# Shaping a nanobody against a Tissierella Se/S carrier-like protein

The target is a putative Se/S carrier protein-like domain-containing protein from Tissierella. The sequence used here may represent one domain of it.

Target sequence: MNKEVYGVATYKSTHHTIQAEGVFKEKGINFRTIPTPREITVSCGLAIIFPIDDLPKVEEIIDSNEINIDSIYKYTKNGSNNKAEKLR

Starting nanobody: QVQLVESGGGLVQAGGSLRLSCTASGYTSGITLMAWYRQAPGKERELVAAITREETAYYADSVKGRFTISRDNTKNTVSLQMDSLKPEDTAVYYCNALTRSGSLYSYYEFWGQGTQVTVSS

Structure prediction before any mutation:
């Protein structure tokens, strides 16, 4: 059975999310800001969705301290049964 | 449809090494990301390593410096070289592949059957 899978970066505040948008844009990473999925228990209401293929690039940005990320999730949509799997 | 077949699991002493291999068949031209996950009894499955078509790799912190993921795009294989193995690495290891699903941010996901790795002290 095929499932749709997304990369989701979460932040402790909307300020950090907005800063990260600027960095993703500058680095040429395609992204979209979304409401944080309900399956993620972090309380900040905004998250960034990105192509999971870019996970290594996002890790490099985190390691260089250019963004203040909280966590990264693999978000799987399977009809009515969505799942968030924490990656870091 | 993509089919994934793992091999290379087994029993090894702590400090030893194993090499896992996974071969993809079917719609392999669409595969963008290949990965290894693992799941120990009573624990949630976790991502161990992932590698892009361009051979850029990601590693979980718990395996950095010990594990190496590699990919042969002509044979559609992904391998995981596991060195300095610890009892904590004992788990079923699953091969994973993603294909794009028509939008930039989503993928279809495929799993292998898993291969057991047991690290004894």

Numbering runs sequentially along each chain and does not follow an antibody scheme. The site spans the target's N-terminal segment (Met1 to Tyr6), the region around Asn30, a strand, loop and helix from Ile49 to Glu59, and strand residues including Lys74, Glu85 and Leu87. Initially, the nanobody's CDR3 loop covers the area around target Pro51, CDR2 meets the helix, and the framework faces the C-terminal strands.

Each mutant is made from, and compared with, the best design so far, called the baseline. All structures and binding effects here are computed, and confirming them would take experiments.

## 1. p.Leu104Phe and p.Tyr107Val

This CDR3 pair leaves predicted binding essentially unchanged. Phe104 keeps leucine's contact with target Asn30 but loses Pro51. Val107 gives up tyrosine's contacts with target Pro51, Ile52 and Asp53, yet stays against Val5 and gains a backbone hydrogen bond to Lys3, which may compensate. Neither mutation is kept.

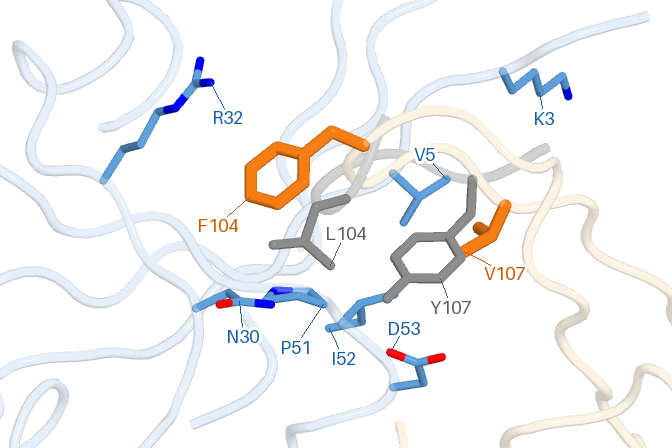
The mutations p.Tyr107Val and p.Leu104Phe, with old side chains gray, new ones orange, and target residues including Val5, Asn30 and Asp53 blue. Throughout, dashed lines are the polar contacts of just the one model drawn; the description keeps to bonds found in a majority of the models.

## 2. p.Ser106Met

The mutant is predicted to bind more tightly. In CDR3, Ser106 only grazes target Glu4, whereas methionine lies along Asn2, Lys3 and Glu4. Its longer, flexible side chain probably covers surface that serine cannot reach. A close approach between positive charges, binder Arg45 and target Lys74, also disappears. Met106 enters the baseline.

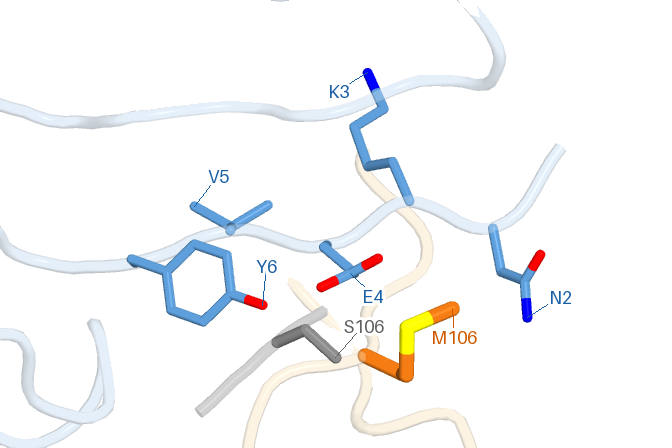
The mutation p.Ser106Met beside target residues Asn2 to Tyr6.

## 3. p.Leu104Ile

The predicted effect is neutral. Isoleucine touches target Asn30 and Pro51 just as leucine does, suggesting that this CDR3 position accepts differently shaped hydrophobic groups. The baseline retains Leu104.

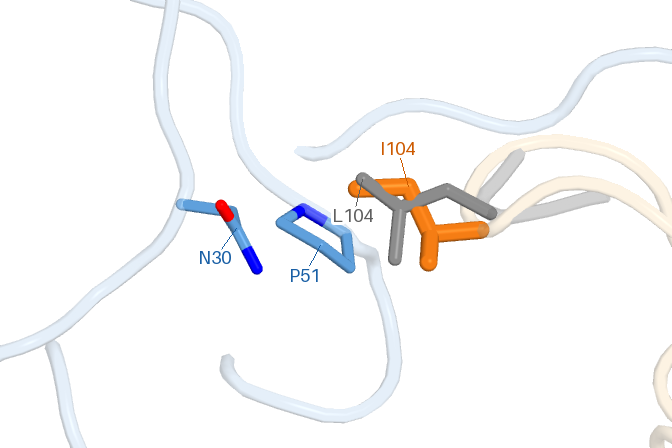
The mutation p.Leu104Ile with target Asn30 and Pro51.

## 4. p.Glu55Gly and p.Glu109Asp

Together, these mutations are predicted to stabilize the complex. Position 55 in CDR2 has no persistent target contact before or after. In CDR3, Glu109 forms salt bridges with target Lys3 and Lys74, while the shorter aspartate pairs with Lys3 alone and rests against it.

Elsewhere, binder Tyr37 gains a hydrogen bond to target Glu85 and binder Thr52 meets target Leu55, although some contacts with target Pro56 and Leu87 lapse. Neither mutation can be credited separately, and both are carried forward.

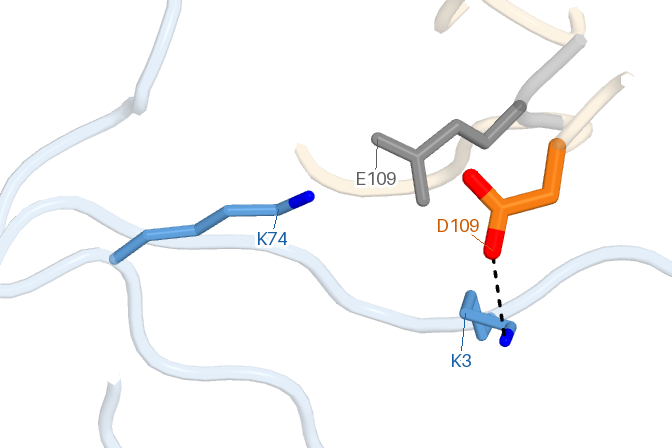
The mutation p.Glu109Asp with target Lys3 and Lys74.

## 5. p.Thr32Val, p.Leu104Ile and p.Tyr105Phe

This mutant is a better predicted binder. In CDR1, Val32 loses threonine's hydrogen bond to target Asp53 and only brushes that residue and Ile52. Ile104 preserves leucine's contacts. Phe105 retains the backbone hydrogen bond to target Val5 and the contacts with Tyr6 and Pro51, and adds Phe50.

Binder Leu98 also gains contact with target Ile52, whose backbone now hydrogen-bonds to binder Tyr107. A ring without a hydroxyl may suit the largely nonpolar patch facing position 105, but that change is not isolated. All three mutations join the baseline.

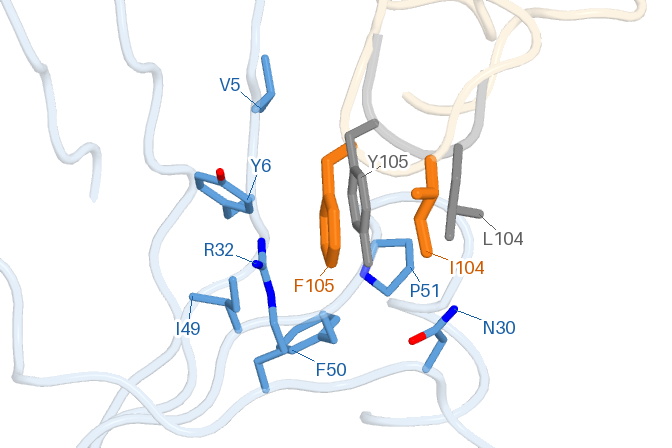
The mutations p.Tyr105Phe and p.Leu104Ile near target Tyr6, Asn30, Phe50 and Pro51.

## 6. p.Ala50Met, p.Phe105His and p.Asp109Ser

Weaker binding is predicted for this combination. Met50 in CDR2 makes fuller contact with target Leu87 than alanine does. However, His105 trades target Phe50 and Pro51 for Glu4, and Ser109 loses the salt bridge to target Lys3. Losing both nonpolar contact and a charge pair plausibly outweighs the gain. The baseline stands.

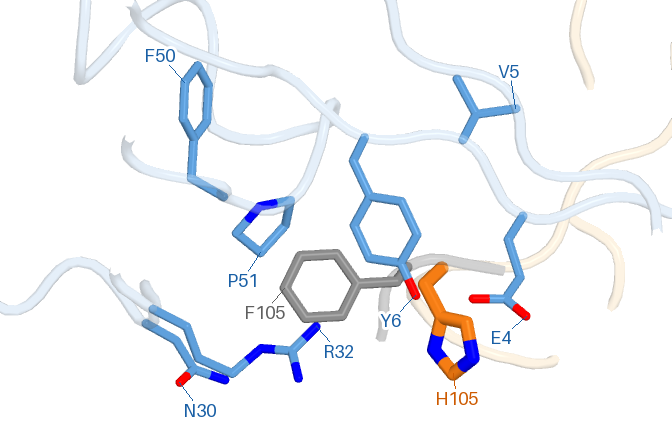
The mutation p.Phe105His among target Glu4, Tyr6, Phe50 and Pro51.

## 7. p.Met106Arg and p.Tyr108Asp

The predicted effect of these CDR3 mutations is negative. Arg106 gains a hydrogen bond to target Asn2 and a salt bridge to Glu4, but loses Lys3. Asp108 bonds to the backbone of target Asn2 while giving up tyrosine's contact with Met1. Binder Ile104 also leaves target Asn30 and Pro51. New polar bonds must compete with water and may not repay the lost packing. Neither mutation is retained.

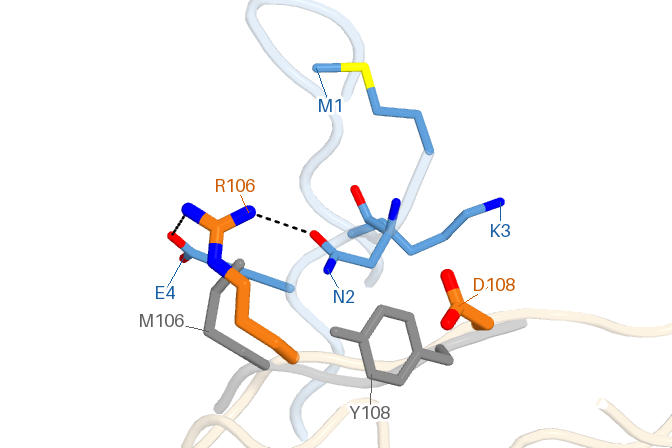
The mutations p.Met106Arg and p.Tyr108Asp along target Met1 to Glu4.

## 8. p.Thr52Asp and p.Asp109Asn

This pair is predicted to bind much more weakly. In the baseline, Thr52 touches target Leu55 and Asp109 pairs with target Lys3. The mutant cannot be placed reliably, so its contacts are unknown. Putting a charge beside leucine and removing one beside lysine could both be costly. The baseline is unchanged.

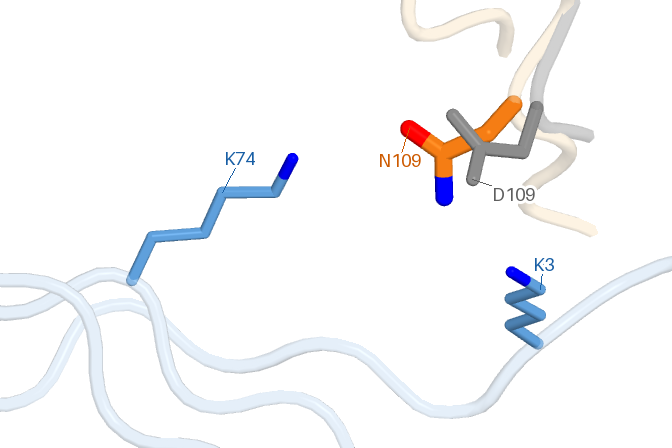
The mutation p.Asp109Asn, overlaid on the earlier design's pose, with target Lys3 and Lys74.

## 9. p.Val32Leu and p.Tyr107Gly

The result is a far poorer predicted binder. Leu32 sits more fully against target Ile52 and Asp53. Gly107 keeps the backbone bond to target Lys3 but loses tyrosine's packing against Val5 and Ile52 and its hydrogen bonds to Ile52 and Asp53. Removing the side chain probably leaves a gap, whereas the valine tolerated in mutant 1 still covers target Val5. Both mutations are dropped.

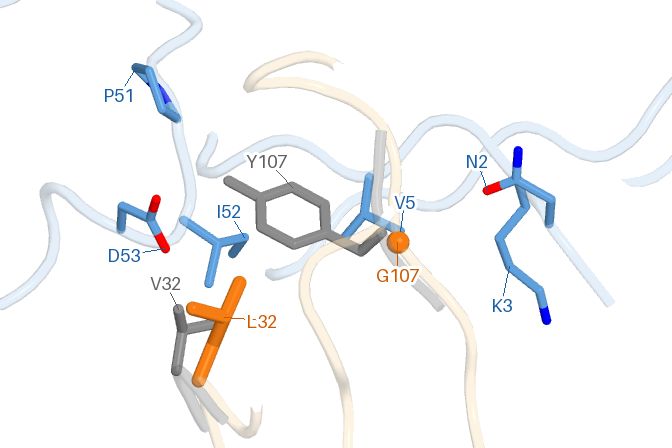
The mutations p.Tyr107Gly and p.Val32Leu near target Lys3, Val5, Ile52 and Asp53.

## 10. p.Thr52Tyr and p.Leu98Phe

These mutations are predicted to destabilize the complex greatly. Thr52 normally meets target Leu55, while Leu98 in CDR3 nestles among target Val5, Ile52 and Lys74. Aromatic rings may crowd these places, but there is no dependable model of the mutant complex to show it. The baseline remains.

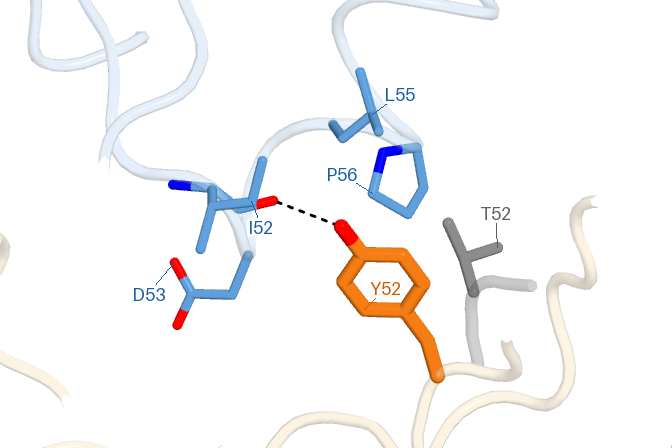
The mutation p.Thr52Tyr with target Ile52, Asp53, Leu55 and Pro56.

## 11. p.Glu54Ser and p.Tyr108His

Predicted binding stays about the same. Ser54 in CDR2 touches target Pro56 as glutamate does. His108 loses target Asn2 but stays against Met1 and bonds to its backbone, while binder Ser101 picks up a hydrogen bond to target Asn2. These exchanges appear to balance, and neither mutation is adopted.

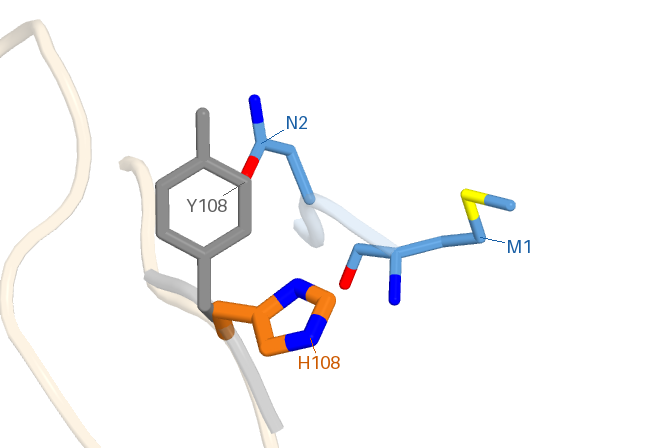
The mutation p.Tyr108His beside target Met1 and Asn2.

## 12. p.Ser101Tyr, p.Met106Gln and p.Tyr108His

This CDR3 mutant is predicted to bind more weakly. Tyr101 makes fuller contact with target Asn2, and His108 hydrogen-bonds to that residue but leaves target Met1. Gln106 only skims target Lys3 and Glu4. Since His108 is tolerated in mutant 11 and Met106 helps in mutant 2, losing methionine's packing is a likely cause. The baseline is kept.

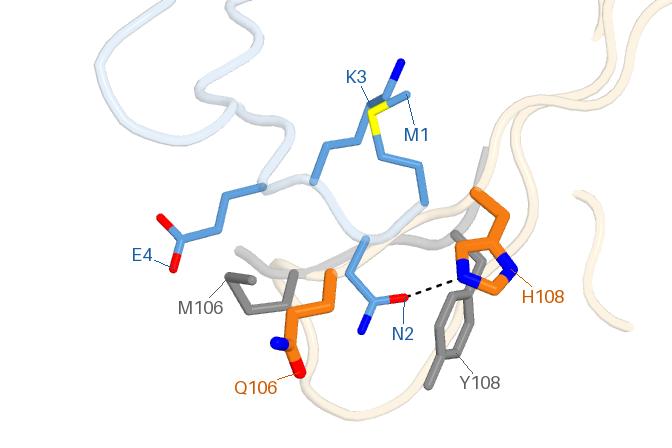
The mutations p.Tyr108His and p.Met106Gln along target Met1 to Glu4.

## 13. p.Leu33Ile, p.Leu98Met and p.Arg100Glu

The predicted effect is strongly negative. In the baseline, CDR1's Leu33 lightly contacts target Ile52, Leu55 and Lys74, Leu98 occupies an overlapping patch, and CDR3's Arg100 forms a salt bridge with target Asp53. Glutamate could turn that attraction into repulsion, although no trustworthy bound arrangement emerges and the leucine replacements may also matter. None is carried forward.

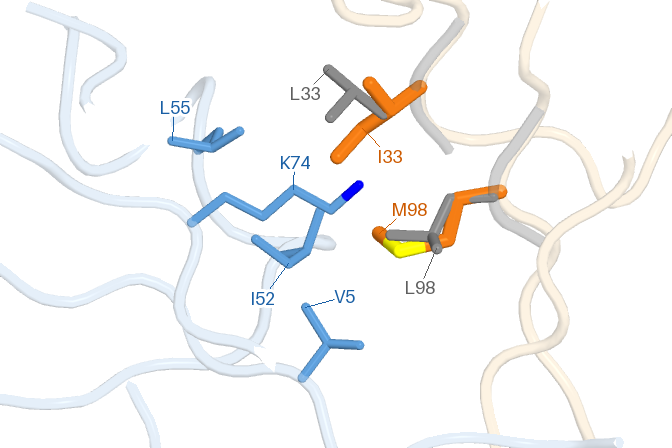
The mutations p.Leu98Met and p.Leu33Ile, overlaid on the earlier design's pose, with target Val5, Ile52, Leu55 and Lys74.

## 14. p.Leu33Phe, p.Arg100His and p.Tyr107Leu

Much weaker binding is predicted, and the mutant's position on the target is uncertain. Arg100 and Tyr107 both engage target Asp53 in the baseline. Histidine is mostly uncharged and leucine has no hydroxyl, so both side-chain interactions may be lost, while Phe33 adds bulk near target Ile52. The baseline does not change.

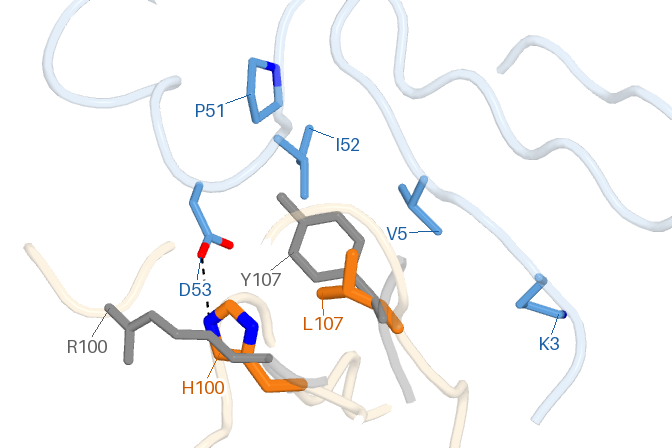
The mutations p.Tyr107Leu and p.Arg100His near target Val5, Ile52 and Asp53.

## 15. p.Tyr58Gln

This single CDR2 mutation gives a poorer predicted binder. Tyr58 lies against target Leu55, Glu59, Leu87 and Arg88 and hydrogen-bonds to Glu59. Glutamine keeps only that bond and the contact with target Leu87, which suggests that the ring's broad surface matters here. Tyr58 stays.

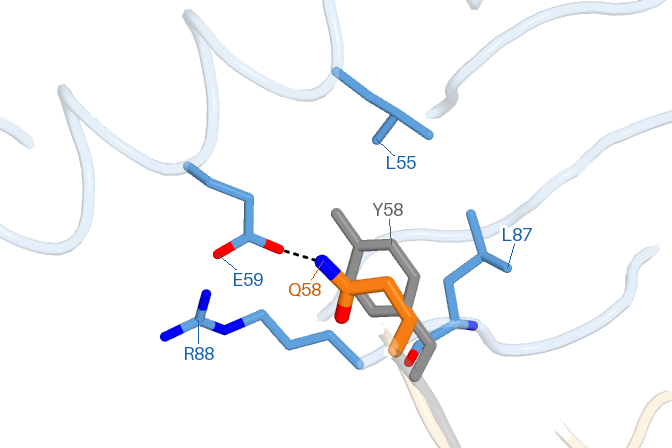
The mutation p.Tyr58Gln among target Leu55, Glu59, Leu87 and Arg88.

## 16. p.Tyr59Met and p.Tyr107Arg

The pair is predicted to destabilize the complex. Position 59 in CDR2 loses a marginal contact with target Leu87. Arg107 forms a salt bridge with target Asp53 but gives up tyrosine's packing against Val5 and Ile52, and its backbone bond moves from target Lys3 to Val5. The nanobody shifts, breaking framework hydrogen bonds to target Glu85 and Lys83. The new charge pair apparently cannot offset this, and the baseline holds.

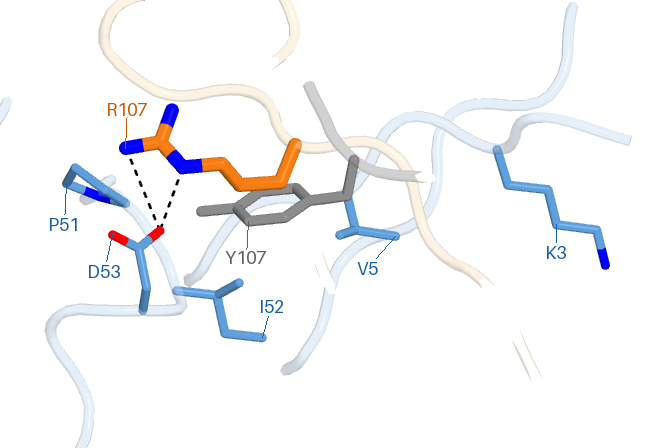
The mutation p.Tyr107Arg with target Lys3, Val5, Ile52 and Asp53.

## 17. p.Leu98Tyr and p.Phe105Tyr

This mutant is predicted to bind far more weakly. Tyr98 gains a hydrogen bond to target Lys74 but loses Ile52, and Tyr105 loses target Phe50. The bond from binder Tyr107 to the backbone of target Ile52 also breaks. Because earlier baselines accommodate Tyr105, bulk at position 98 is a reasonable suspect, though both mutations may contribute. Neither is kept.

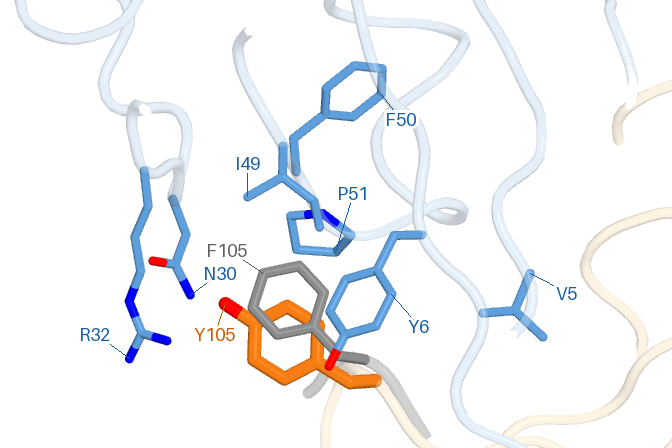
The mutation p.Phe105Tyr near target Val5, Tyr6, Phe50 and Pro51.

## 18. p.Ala50Pro, p.Tyr58Arg and p.Leu98Val

A large negative effect is predicted. No reliable complex is obtained, so new contacts cannot explain it. Proline may distort the binder's backbone near target Leu87, arginine removes the ring lying against target Leu55, and valine may be too short to reach target Val5 and Ile52. The baseline stays in place.

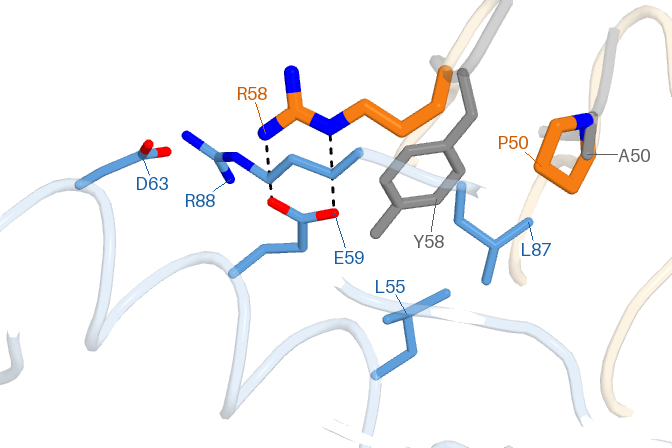
The mutations p.Tyr58Arg and p.Ala50Pro near target Leu55, Glu59, Leu87 and Arg88.

## The final design and what the target favors

The best design is mutant 5, a far better predicted binder than the starting nanobody. It carries p.Thr32Val, p.Glu55Gly, p.Leu104Ile, p.Tyr105Phe, p.Ser106Met and p.Glu109Asp.

Final sequence: QVQLVESGGGLVQAGGSLRLSCTASGYTSGIVLMAWYRQAPGKERELVAAITREGTAYYADSVKGRFTISRDNTKNTVSLQMDSLKPEDTAVYYCNALTRSGSIFMYYDFWGQGTQVTVSS

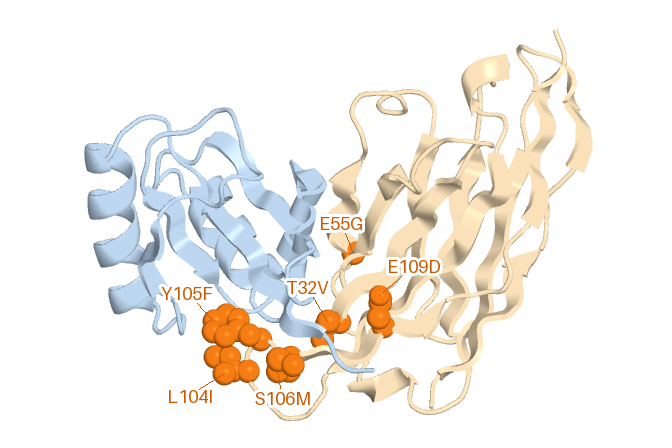
The final complex, with the target pale blue, the binder pale orange, and side chains that differ from the start as orange spheres.

The predictions favor a CDR3 that pairs its backbone with target Lys3 and Val5 while covering the neighboring surface. The clearest side-chain evidence comes from single mutations: methionine at binder position 106 lies along the target's N-terminus, and tyrosine at 58 in CDR2 spans the helix and C-terminal strand.

Combined mutations suggest, less firmly, that the binder should keep leucine at 98 against target Val5 and Ile52, phenylalanine at 105 against target Phe50, and a small uncharged residue at 52. They also favor binder Arg100 opposite target Asp53 and binder Asp109 opposite target Lys3. Position 107 appears to need a side chain that covers target Val5, with tyrosine adding hydrogen bonds. Binder positions 54, 104 and 108 allow some variation.

The predicted liabilities are replacing binder Leu98, stripping the side chain from position 107, removing the matched charges, and trading close packing for extra polar bonds.